# Tuning a minibinder against the mercuric resistance operon regulatory protein

The starting design is an 88-residue minibinder whose two helices, joined by a short loop, lie against a largely helical surface of the mercuric resistance operon regulatory protein from Pseudomonadota. All structures and binding effects here are computed, not measured, and may be mistaken.

Target sequence: MPPFLPCRGAGRLTYRFRTIVRNQEEKMLTIGKLAQAGGVGVETVRFYQRRNLLGTPSRDGGIRRYDTEDVRRLRFIRKAQHAGFTLEEIRELIELDSGHDHHRAREMAETRLTKLDEQIAELQRAKQSLQRLATECAAGKSGSCPILDAFEV

Starting design: HSEEEEEEERRRRLRRAAAILIQMIRAYKRMLRETERQIFVVGEARAENGSELLREMLRRLLEKDEVIQEIIKILIELLKFVEEMLKS

The binder's first helix reaches from target Leu148 and Phe151 to target Phe76 and Phe85. Its second follows the target helix bearing Leu113, Ile120, Leu123 and Leu130. Each round mutates the template, meaning the best binder so far.

## Round 1: Ile54 and Met81

What comes of isoleucine in place of Leu54 and methionine in place of Phe81, both in the second helix?

Predicted affinity is about the same, so the template stays. Ile54 keeps target Leu96 and adds Asp97, while flexible Met81 keeps target Cys137 and adds Ala134 and Ala138. Binder Gln38 loses its packing and hydrogen bond with target Ala83, possibly offsetting those gains.

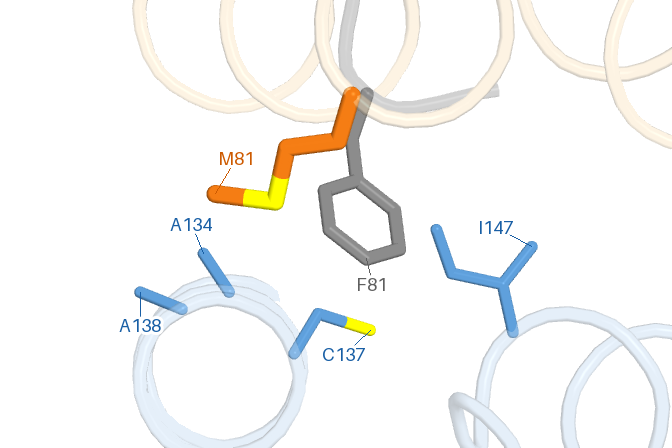
Methionine (orange) in place of Phe81 (gray), with target Ala134, Cys137 and Ala138 in blue. Each close-up shows one of several predicted models, with close polar atoms joined by dashes; the text counts only contacts that most of the models share.

## Round 2: Leu24 and Asp49

How does the binder fare with leucine in place of Met24 and aspartate in place of Asn49?

The pair leaves predicted affinity essentially unchanged and is dropped. In the first helix, Leu24 covers target Phe151 as the similarly hydrophobic methionine does. In the loop, Asp49 loses asparagine's contact with target Asp97, perhaps through charge repulsion.

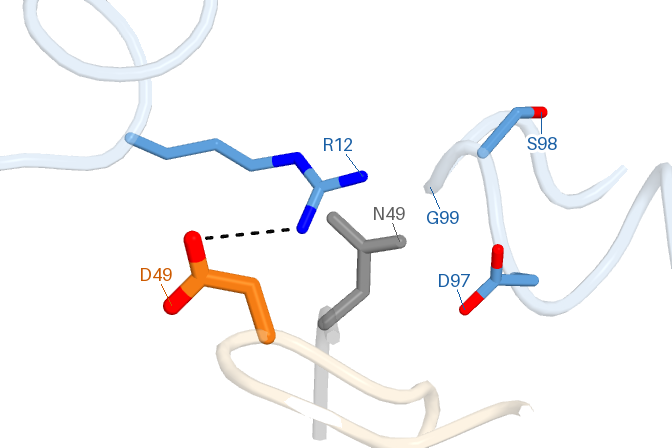
Aspartate in place of Asn49, with target Asp97, Ser98 and Gly99.

## Round 3: Leu67 and Met78

What happens with leucine in place of Val67 and methionine in place of Leu78, along the second helix?

Modelled affinity holds level, and neither is kept. Position 67 trades target Lys127 for Ile120, and Met78 adds target Leu130, while binder Met31 loses target Leu123. The hydrophobic packing seems merely redistributed.

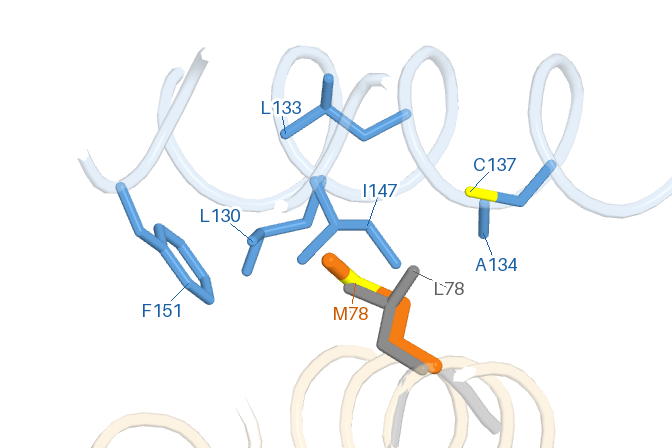
Methionine in place of Leu78, with target Leu130, Leu133, Ala134 and Ile147.

## Round 4: Tyr10

Does tyrosine in place of Arg10, early in the first helix, change anything?

Predicted affinity stays much the same, and the template keeps arginine. Arg10 has no steady partner, whereas the tyrosine ring rests against target Leu148. That contact may be too peripheral to matter.

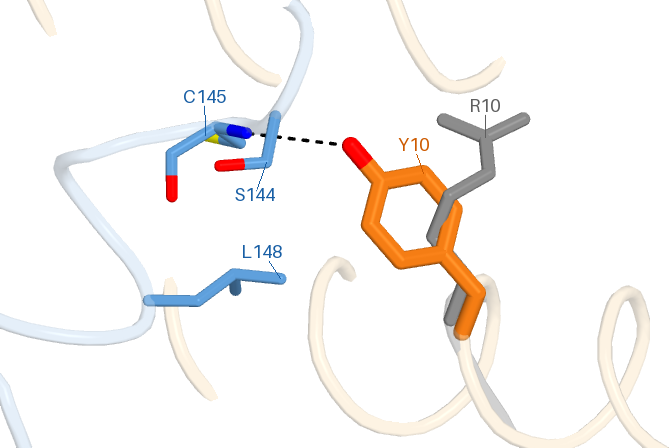
Tyrosine in place of Arg10, with target Ser144, Cys145 and Leu148.

## Round 5: Gln34

What follows from glutamine in place of Glu34, in the first helix?

Predicted affinity is higher, and Gln34 enters the template. Glutamate only grazes target Ala83 and Gly84, but glutamine packs against Ala83 and hydrogen-bonds to its backbone. An amide can donate a hydrogen bond where a charged carboxylate cannot, which plausibly suits this target helix end.

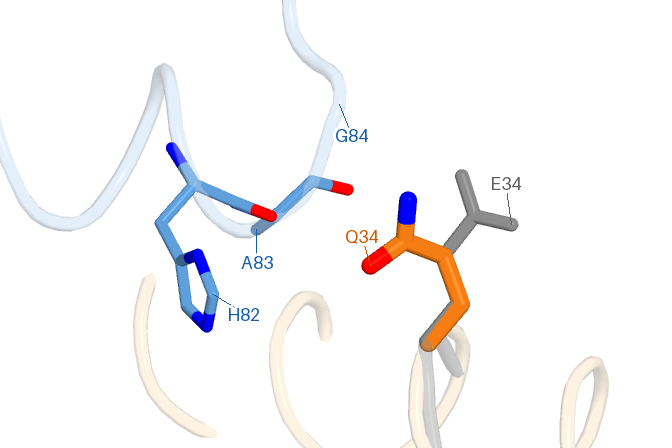
Glutamine in place of Glu34, with target His82, Ala83 and Gly84.

## Round 6: Met14

How does methionine in place of Leu14, in the first helix, compare?

The computed affinities are similar, so leucine remains. Either hydrophobic side chain lies against target Leu148. Elsewhere, binder Phe81 gains target Cys145 and binder Leu54 loses target Asp97.

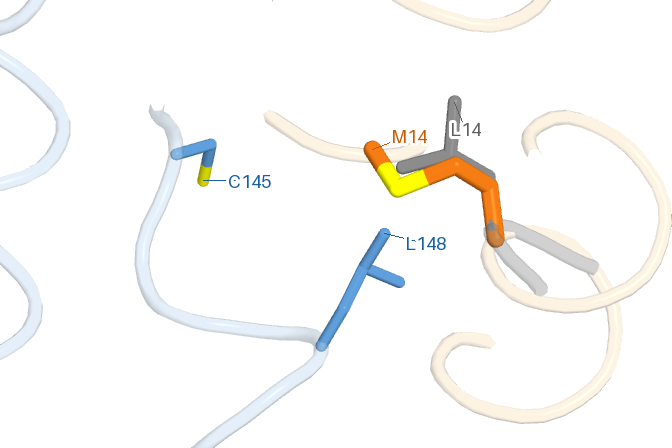
Methionine in place of Leu14, with target Cys145 and Leu148.

## Round 7: Phe56

What does phenylalanine in place of Glu56 do in the second helix?

It makes no appreciable difference to predicted affinity and is set aside. Both residues touch target Leu113. A ring might seem the better match for leucine, but it finds no additional partner.

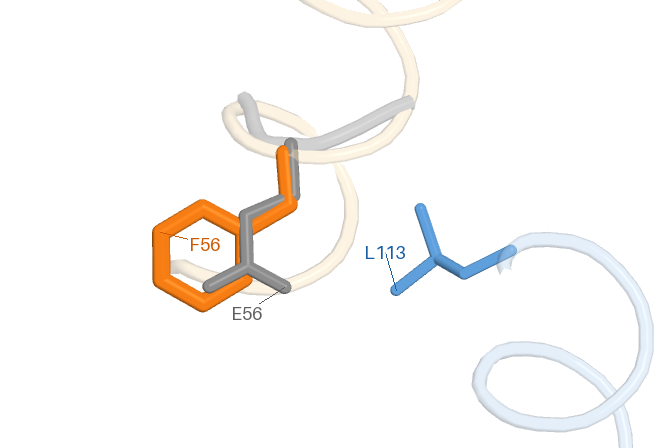
Phenylalanine in place of Glu56, with target Leu113.

## Round 8: Val17 and Ala56

What results from valine in place of Ala17 together with alanine in place of Glu56?

Expected affinity is level, leaving the template as it is. In the first helix, the larger Val17 turns glancing contacts with target Ile147, Phe151 and Val153 into steady packing. Ala56 still reaches target Leu113. The contacts do not explain why fuller packing brings no gain.

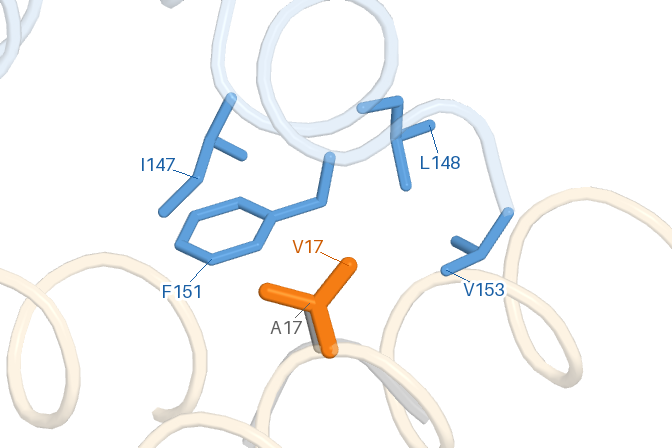
Valine in place of Ala17, with target Ile147, Leu148, Phe151 and Val153.

## Round 9: Lys56

Does a charge reversal, lysine in place of Glu56, shift the result?

Predicted affinity hardly moves, and glutamate stays. Lysine likewise touches target Leu113. With acidic, basic, aromatic and small residues faring alike, this position appears permissive.

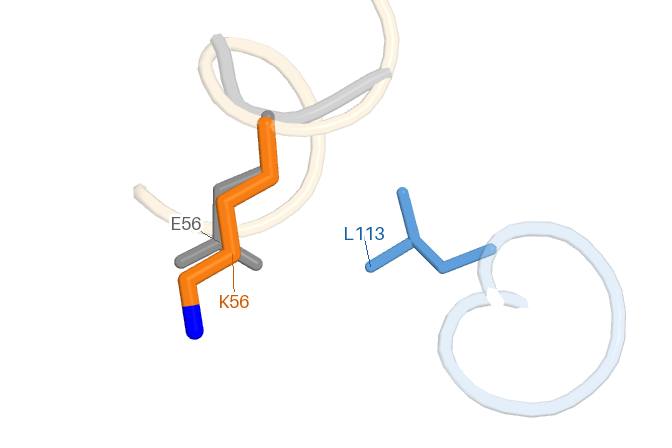
Lysine in place of Glu56, with target Leu113.

## Round 10: Phe16 and Arg49

What is the effect of phenylalanine in place of Arg16 and arginine in place of Asn49?

Modelled affinity is comparable, and neither mutation carries forward. Phe16 preserves the first helix's contact with target Val153. In the loop, Arg49 swaps a hydrogen bond to the target backbone at Asp97 for bonds at Leu93 and Ile94, possibly an even exchange.

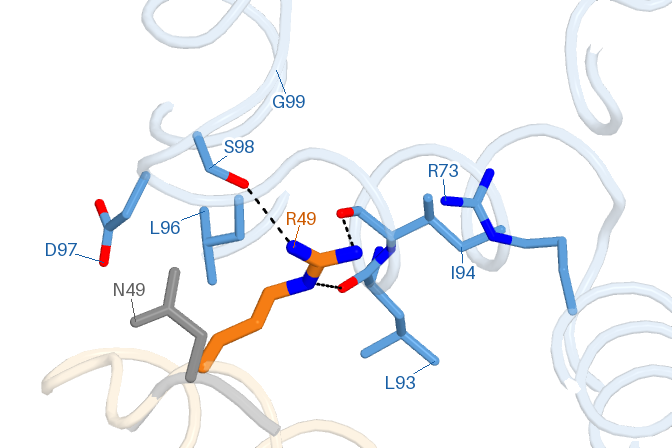
Arginine in place of Asn49, with target Leu93, Ile94 and Asp97.

## Round 11: Ile37 and Tyr53

How do isoleucine in place of Arg37 and tyrosine in place of Leu53, one on each helix, perform?

Predicted affinity is lower, so both are discarded. The shorter Ile37 keeps target Ala83 but loses His82. Bulky Tyr53 leaves target Leu96 and gains Glu110 and Leu113, while binder Met57 loses target Leu113. Binder Glu48 also comes near the like-charged target Glu69. Either mutation could be responsible.

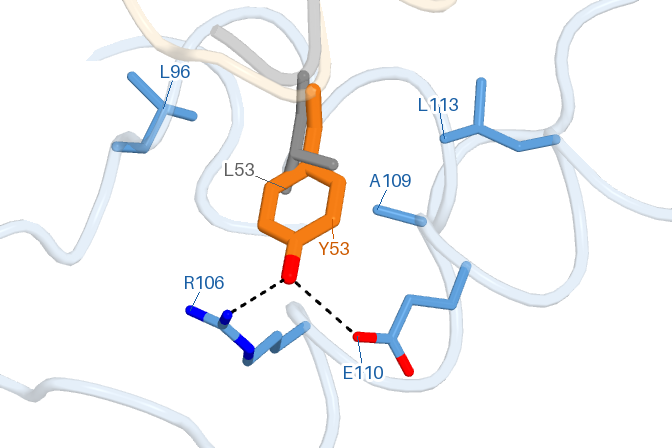
Tyrosine in place of Leu53, with target Leu96, Arg106, Ala109, Glu110 and Leu113.

## Round 12: Lys63 and Leu70

What if the second helix carries lysine in place of Glu63 and leucine in place of Glu70?

There is little change in computed affinity, and the template stands. Lys63 still touches target Ile120. Leu70 retains contact with target Lys127 but cannot form glutamate's salt bridge, suggesting that this bridge is dispensable.

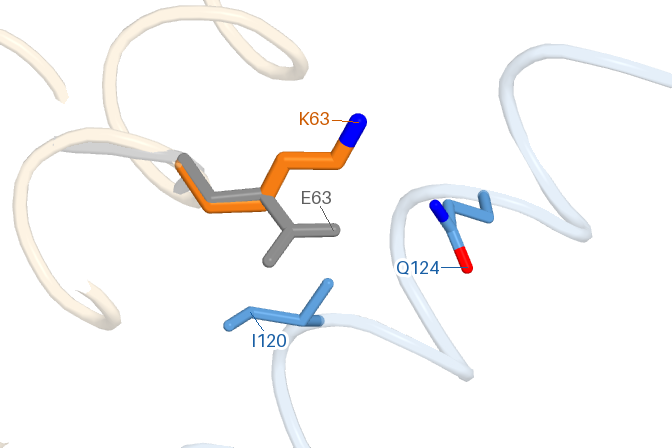
Lysine in place of Glu63, with target Ile120 and Gln124.

## Round 13: Ala40 and Arg48

Where do alanine in place of Phe40 and arginine in place of Glu48, late in the first helix, leave the design?

The result is higher predicted affinity, and both join the template. Ala40 gives up phenylalanine's contact with target Lys79. Glu48 forms a salt bridge with target Arg72, whereas Arg48 bridges to target Glu69 and Asp97, despite lying near that positive arginine. Binder Asn49 also gains a hydrogen bond to the backbone of target Leu96. The new charge pairing is a plausible cause, but neither mutation is tested alone.

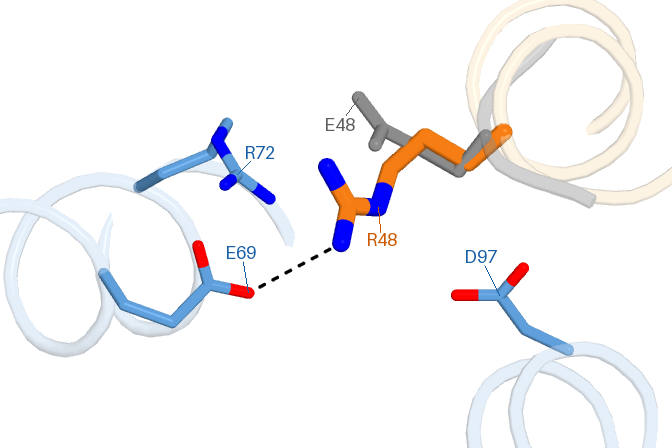
Arginine in place of Glu48, with target Glu69, Arg72 and Asp97.

## Round 14: Trp34 and Val81

What comes of tryptophan in place of Gln34 and valine in place of Phe81?

Together they lower predicted affinity and are not kept. Trp34 retains target Ala83 and adds Gly84. The small Val81 loses target Cys137 and only brushes Cys145, which binder Met85 no longer contacts. Since methionine is tolerated at position 81, lost reach may matter, though tryptophan's bulk could also contribute.

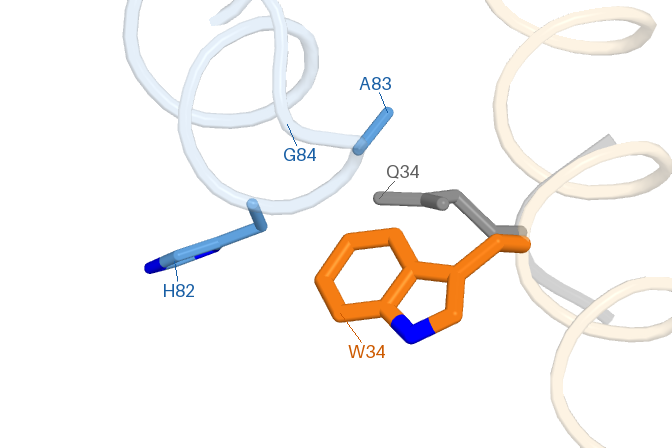
Tryptophan in place of Gln34, with target His82, Ala83 and Gly84.

## Round 15: Tyr10 and Glu59

How does tyrosine in place of Arg10 fare alongside glutamate in place of Arg59?

Predicted affinity roughly matches the template's, so the pair is dropped. Arg10 skims target Gly143, while Tyr10 again settles against target Leu148 without evident benefit. Position 59, in the second helix, has no lasting target contact with either residue.

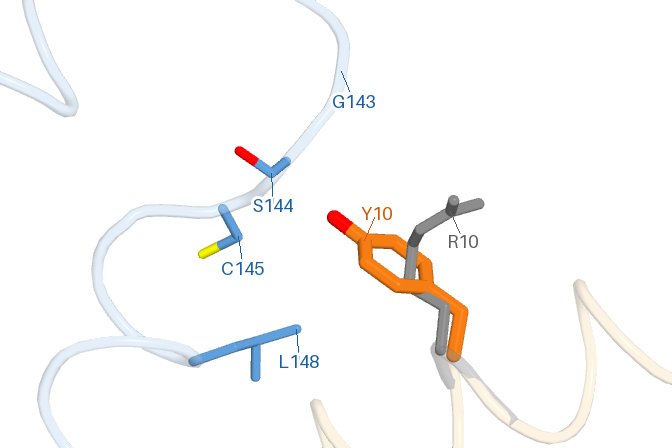
Tyrosine in place of Arg10, with target Gly143, Ser144, Cys145 and Leu148.

## Round 16: Ser49 and Lys55

What happens with serine in place of Asn49 and lysine in place of Arg55?

Modelled affinity is about equal, and the template is retained. Ser49 keeps the hydrogen bond to the backbone of target Leu96 and still touches Asp97, but no longer hydrogen-bonds to it. Neither residue at position 55, in the second helix, steadily engages the target.

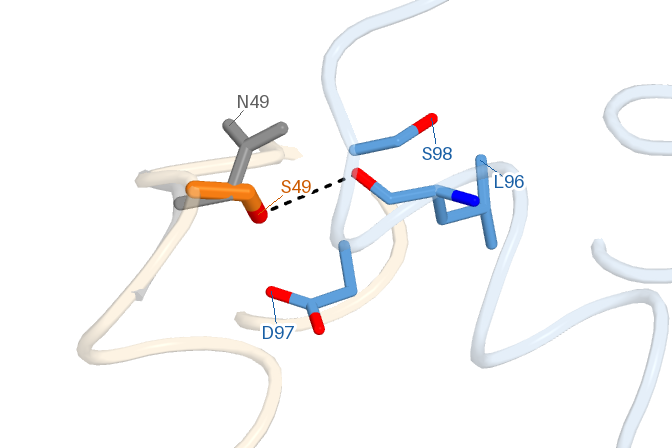
Serine in place of Asn49, with target Leu96, Asp97 and Ser98.

## The resulting design

The best design comes from round 13. It carries Gln34, Ala40 and Arg48, with higher predicted affinity than the start and a confidently modelled interface.

Final design: HSEEEEEEERRRRLRRAAAILIQMIRAYKRMLRQTERQIAVVGEARARNGSELLREMLRRLLEKDEVIQEIIKILIELLKFVEEMLKS

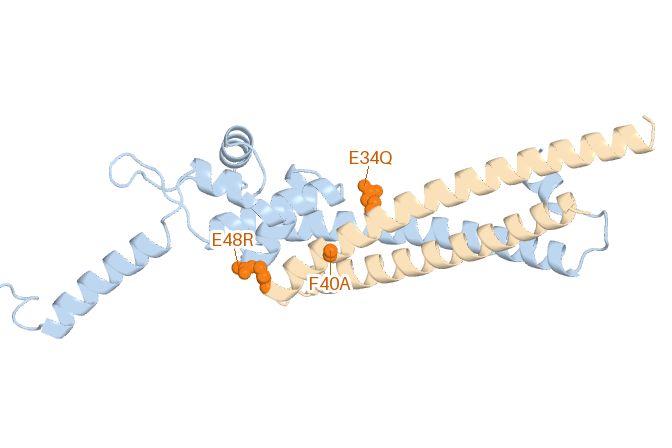
The final complex, with the target pale blue, the binder pale orange and side chains that differ from the start as orange spheres.

## What this target wants from a binder

The predictions favor a long hydrophobic face. Binder Ile20, Leu21 and Met24 cover target Phe151, and binder Val41 meets target Phe76 and Phe85. Binder Leu53 and Leu54 sit against target Leu96, while binder Tyr28, Met31, Val67, Ile68 and Ile71 surround target Leu123. Much of this face is never mutated, so its importance is inferred from contacts.

The predicted gains arise in the later part of the first helix. Position 34 favors neutral glutamine over glutamate beside target Ala83, although its hydrogen bond does not persist in the final model. Arginine at 48, reaching target Glu69 and Asp97, is favored together with a small residue at 40. Binder positions 49 and 56 tolerate varied side chains, and added hydrophobic contact does not reliably raise predicted affinity.

The combinations to avoid in these models are Ile37 with Tyr53, and Trp34 with Val81. The predictions instead support keeping a long polar arginine at 37, leucine at 53, glutamine at 34, and a side chain at 81 large enough to reach target Cys137.